# Mutating a nanobody against a four-helix bundle protein from Luteitalea

The target, a four-helix bundle protein from Luteitalea: MSTQPRDLTERSLQFSRDLLLFIEREQERRVFPPRLLDQLMRAGTSIGAQNAEADSAISRKHLLSLRARALQEATETQYWLKVLASADRSDSAESIQKLTGQASELVAILTTCVKRLRGQ

The starting binder, a 120-residue nanobody: QVQLQESGGGLVQAGGSLRLSCAASGSVSFIEGAGWYRQAPGKQRELVAHSLGPALINYADSVKGRFTISRDNAKNTVYLQMNSLKPEDTAVYYCNAFVVLGSGSGRDYWGQGTQVTVSS

The site is largely helical and rich in arginine. In the starting complex, the nanobody's CDR1 lays F30 against target R6, D7, L8 and R11, and pairs E32 with target R67. CDR2 covers the target's stretch from D55 to L63. CDR3 rests F98 and V100 on the C-terminal helix, where its N96 and D108 make polar contacts with target R116.

All structures and binding effects here are computed, not measured. Numbering is sequential along each chain. Each trial is built on and compared with the reference, the best design so far.

## Trial 1: G53K+L56I+D108N

Combining G53K and L56I in CDR2 with D108N in CDR3 makes predicted binding weaker. The nanobody docks differently: I56 lies against target W80, whereas L56 met I58, S59 and L63. The neutral N108 gives up the salt bridge to target R116, and K53, like the glycine, has no steady partner. Losing the charge pair is a plausible cost, but the three effects cannot be separated.

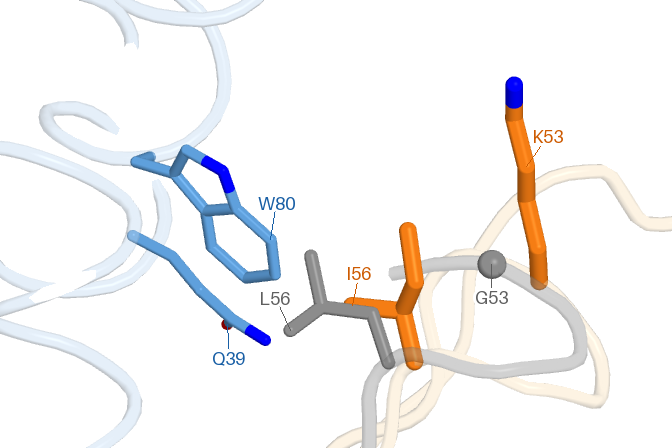
L56I and G53K near target Q39 and W80, with the old binder laid onto the new pose (old side chains gray, new ones orange, target residues blue). Only one of the repeated predictions is pictured each time, with dashes for its possible hydrogen bonds; the discussion ignores those that don't recur across predictions.

## Trial 2: G33K

With G33K in CDR1, predicted binding is weaker. The glycine only grazed target R116; the lysine hydrogen-bonds to target S46 in a different pose. A long, positive side chain beside an arginine probably makes the original placement unfavorable.

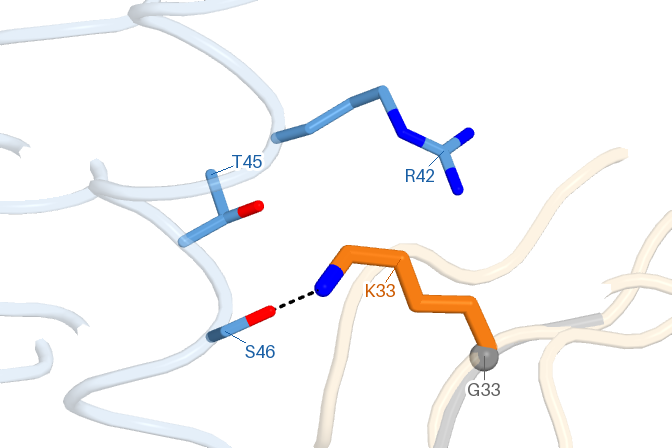
G33K with target R42, T45 and S46, the old binder superimposed on the new pose.

## Trial 3: S29F+N96Q

S29F in CDR1 and N96Q in CDR3 leave predicted binding about the same. In a shifted pose, F29 leans on target R11 and I109, where serine made only glancing contact with the target. Meanwhile, Q96 loses the hydrogen bond that asparagine made to target R116. The gain and loss may cancel, and neither mutation is kept.

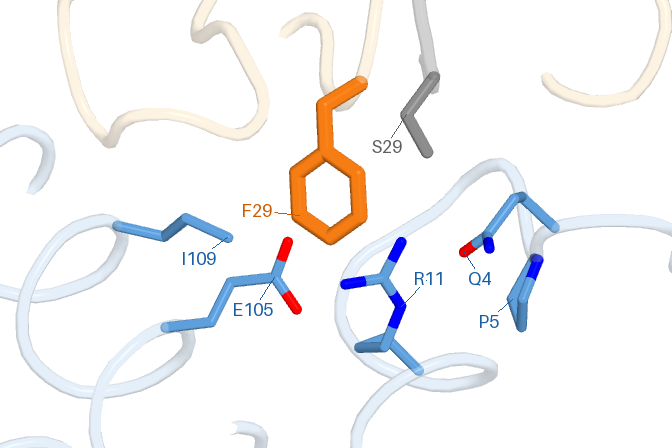
S29F among target Q4, P5, R11, E105 and I109.

## Trial 4: P54T

Predicted binding is essentially unchanged by P54T in CDR2. Proline rested against target D55, and threonine hydrogen-bonds to that residue's backbone instead. Either way of meeting D55 seems to serve, and the reference retains proline.

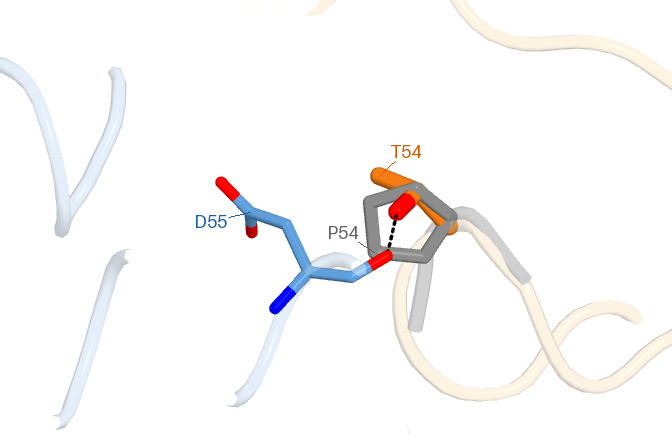
P54T beside target D55.

## Trial 5: L52F

The CDR2 mutation L52F makes no appreciable difference to predicted binding. The ring keeps leucine's contact with target R60 and also reaches L63 and L117. Other contacts are traded, with binder P54 leaving target D55, and binder F30 and N73 releasing target R6. These losses may offset the added hydrophobic contact, and L52 stays.

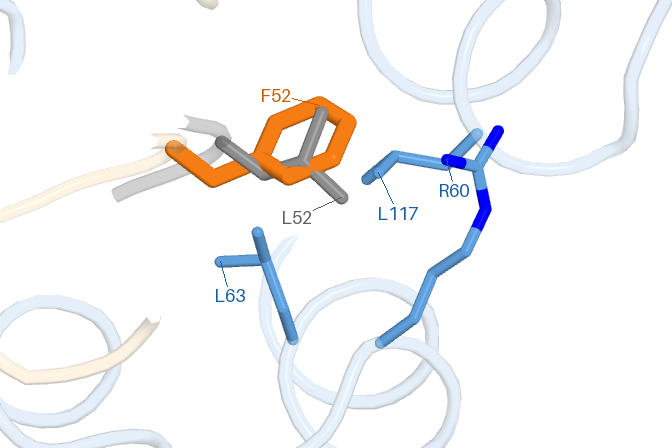
L52F with target R60, L63 and L117.

## Trial 6: S103G

After S103G in CDR3, predicted binding is level with the reference. Serine and glycine alike only brush target E105, so the hydroxyl appears to contribute little in this pose. The starting design is still the reference.

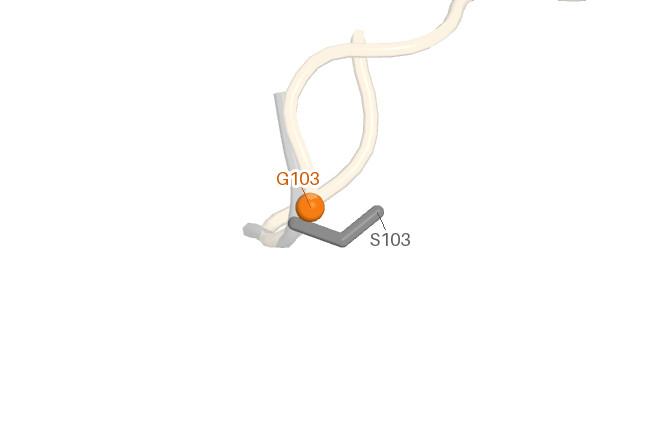
S103G, with no target residue close enough to draw.

## Trial 7: G33E

G33E in CDR1 makes predicted binding stronger. Where glycine hardly reached target R116, glutamate forms a salt bridge, joining binder D108 at the same arginine. The pose shifts, and binder F30 exchanges target R6 for C113.

Lysine at this position had the opposite effect, which suggests that complementary charge matters more than simply filling the space. Arginine's guanidinium group is well suited to engaging several carboxylates. The G33E design becomes the reference.

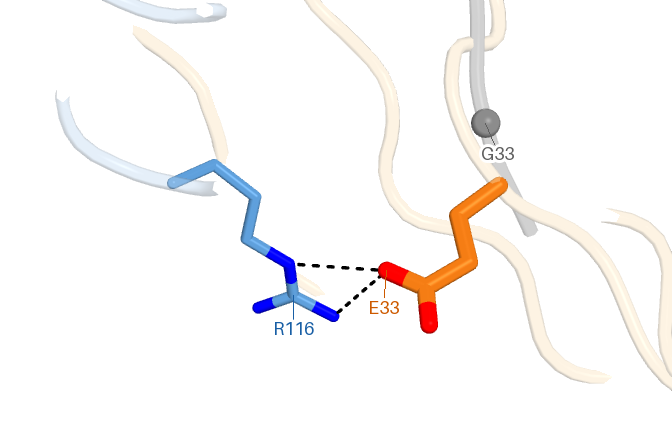
G33E beside target R116.

## Trial 8: L101F+S105G

Predicted binding is stronger with L101F+S105G, both in CDR3. G105 makes a backbone hydrogen bond to target T112, which serine only skimmed. F101 just reaches target I109, whereas leucine had no steady contact. Binder G104 loses its own backbone bond to T112, and binder S29 its bond to target R11.

Glycine's flexibility may let the loop settle better on the helix, but this exchange of contacts does not clearly explain the gain, and neither mutation is tested alone. Both join G33E in the reference.

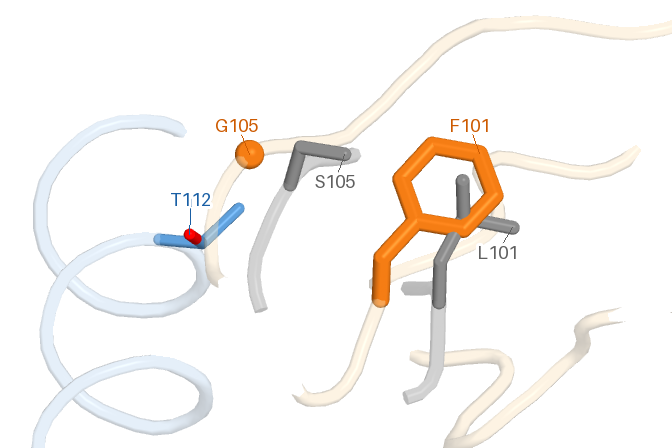
S105G and L101F with target T112.

## Trial 9: F30L+G104R

Pairing F30L in CDR1 with G104R in CDR3 gives weaker predicted binding. The smaller L30 holds on to target L8 but no longer reaches C113. R104 finds no steady partner where glycine lay close to target A108 and T112, and the backbone bond from binder G105 to T112 disappears. Reduced packing, a disturbed loop or both could be responsible.

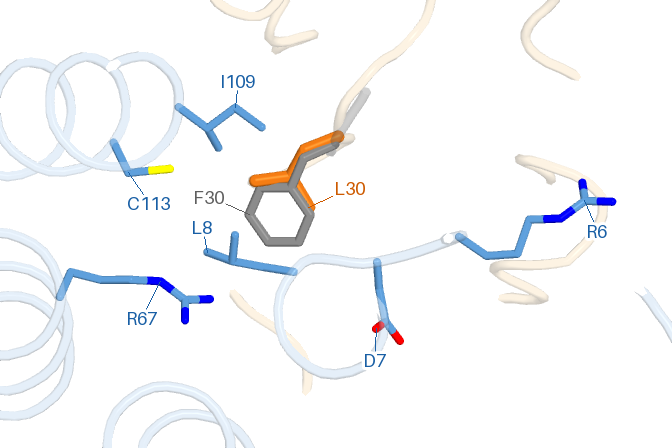
F30L amid target R6, D7, L8, R67, I109 and C113.

## Trial 10: E33R+D108S

E33R in CDR1 together with D108S in CDR3 leaves predicted binding far weaker. Both original acids formed salt bridges with target R116. The variant cannot be placed reliably on the target, so its contacts are unknown. Removing both carboxylates and putting a positive charge near R116 is a likely explanation, consistent with the earlier results at binder position 33.

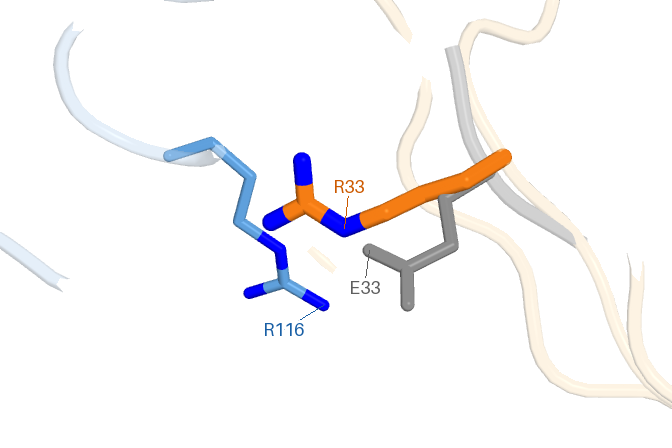
E33R and target R116, with the variant laid onto the earlier design's pose.

## Trial 11: G53L

Predicted binding becomes weaker with G53L in CDR2. Leucine presses against target L63, which glycine scarcely met, but its neighbors P54 and A55 lose their contacts with target D55 and S56. Binder F30 also trades target C113 for R6, D7 and R11. This particular side chain may fit only by unseating the rest of the loop.

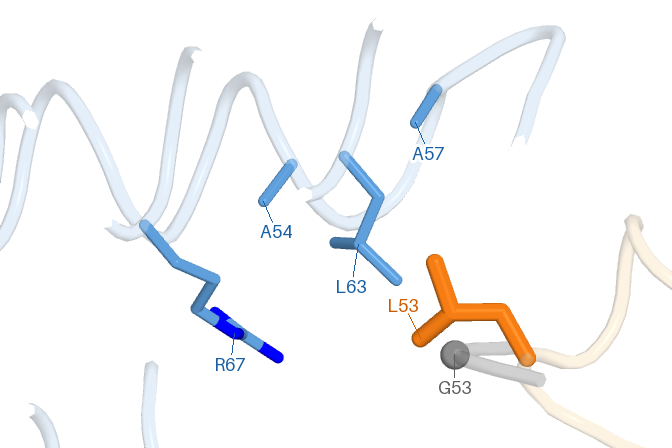
G53L near target A54, A57, L63 and R67.

## Trial 12: F98W+G104S

The CDR3 pair F98W+G104S makes predicted binding far weaker. Tryptophan keeps phenylalanine's contacts with target T112 and R116 and adds C113, while binder E32 loses its contact with that cysteine. S104 lacks even glycine's light touch on target A108 and T112, and binder G105 loses its backbone bond to T112.

The larger indole might crowd the area around target R116. However, the contacts hardly account for so large a drop, and neither mutation is isolated.

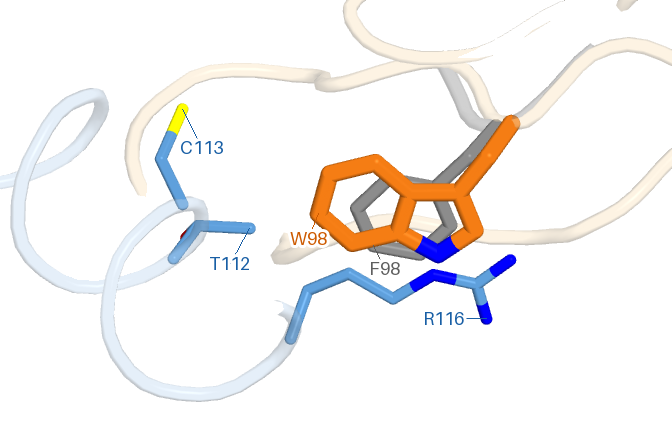
F98W against target T112, C113 and R116.

## Trial 13: G26N+F30S+F98P

With G26N and F30S in CDR1 and F98P in CDR3, predicted binding is much weaker. No trustworthy pose emerges. In the reference, F30 covers target L8 and C113, F98 covers target T112 and R116, and G26 merely skirts target R6. Stripping both rings probably removes important packing, and proline may distort the base of CDR3, though the share of each mutation is unknown.

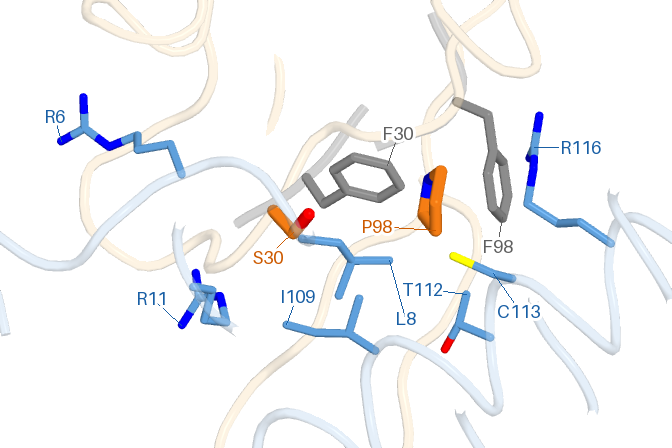
F30S and F98P with target R6, L8, R11, I109, T112, C113 and R116.

## Trial 14: L56V+G104S+G106T

L56V in CDR2, combined with G104S and G106T in CDR3, yields stronger predicted binding. In a shifted pose, V56 keeps target I58 and S59 and exchanges R60 for L63. The two glycines made only marginal contact. Now S104 sits against target E105 and I109, and T106 both packs against target T112 and hydrogen-bonds to it, as suits a side chain bearing a methyl and a hydroxyl.

A closer fit of CDR3 to the helix may explain the gain, but no single mutation can take the credit. S104 had no steady contact in trial 12, so its role seems to depend on its surroundings. All three enter the reference.

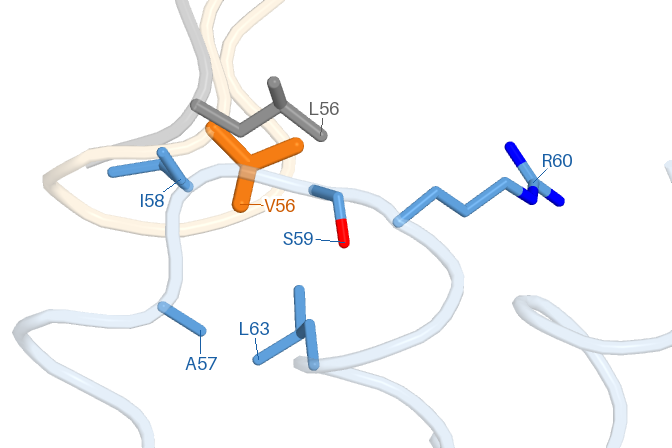
L56V beside target A57, I58, S59, R60 and L63.

## Trial 15: A55Y

Predicted binding holds about steady with A55Y in CDR2. Tyrosine meets target S56 and I58 just as alanine did, while binder P54 loses target D55 and binder V56 moves from target L63 to A57. There appears to be room for the ring but little to gain from it, and alanine stays.

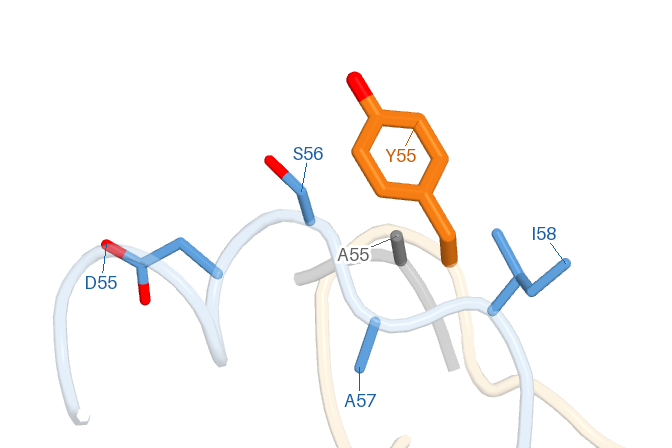
A55Y alongside target D55, S56, A57 and I58.

## Trial 16: G53V

G53V in CDR2 leaves predicted binding much as it was. Valine and the adjacent L52 gain packing with target L63, which glycine only grazed. In exchange, binder P54 loses target D55, and binder V56 gives up target I58 and L63 for A57. Valine may be easier to accommodate than the longer leucine of trial 11, although the reference has changed since then. It is not kept.

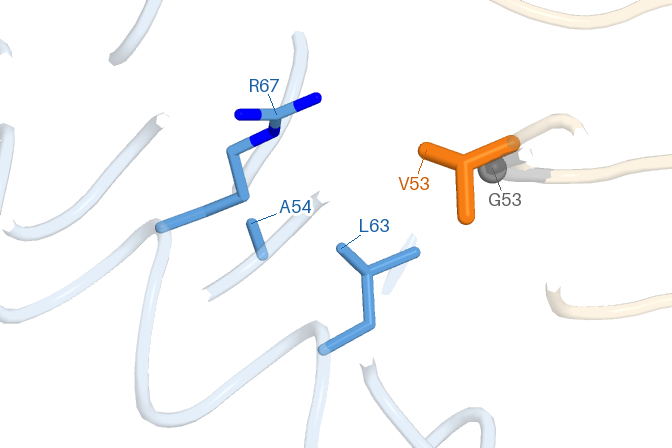
G53V near target A54, L63 and R67.

## The final design and what the target wants

The best design comes from trial 14 and carries G33E+L56V+L101F+G104S+S105G+G106T. Its predicted binding is far stronger than that of the starting nanobody, and its interface is modelled with confidence.

The final sequence: QVQLQESGGGLVQAGGSLRLSCAASGSVSFIEEAGWYRQAPGKQRELVAHSLGPAVINYADSVKGRFTISRDNAKNTVYLQMNSLKPEDTAVYYCNAFVVFGSSGTRDYWGQGTQVTVSS

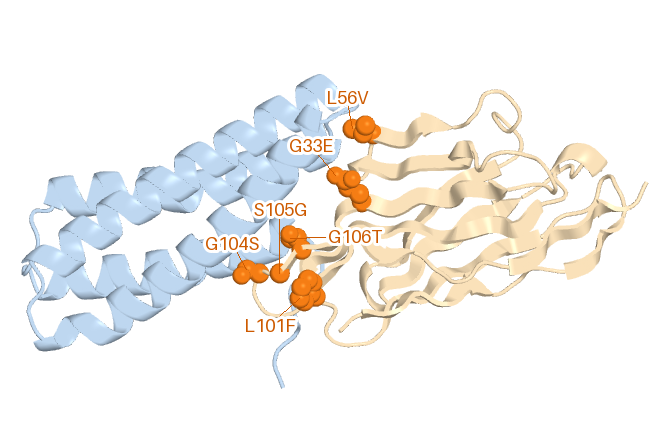
The whole final complex, with the target pale blue, the binder pale orange and side chains that differ from the start as orange spheres.

The predictions most clearly favor acidic side chains around target R116, supplied by binder E33 and D108. G33E is the only gain traced to a single mutation. Binder E32 makes a similar pairing with target R67, though it is never varied.

They also favor keeping phenylalanine at binder positions 30 and 98, against the target's N-terminal segment and C-terminal helix respectively. Every variant replacing either has weaker predicted binding, although each carries other mutations too. Along target E105, I109 and T112, the favored CDR3 is small, polar and flexible, with S104, G105 and T106. In CDR2, modest nonpolar side chains at 52, 54, 55 and 56 suffice to cover target D55 to L63, and rings at 52 or 55 add no predicted benefit.

The predictions argue against a positive charge at binder position 33 and leucine at 53. With less certainty, they also discourage neutralizing D108, placing arginine at 104, and altering either phenylalanine.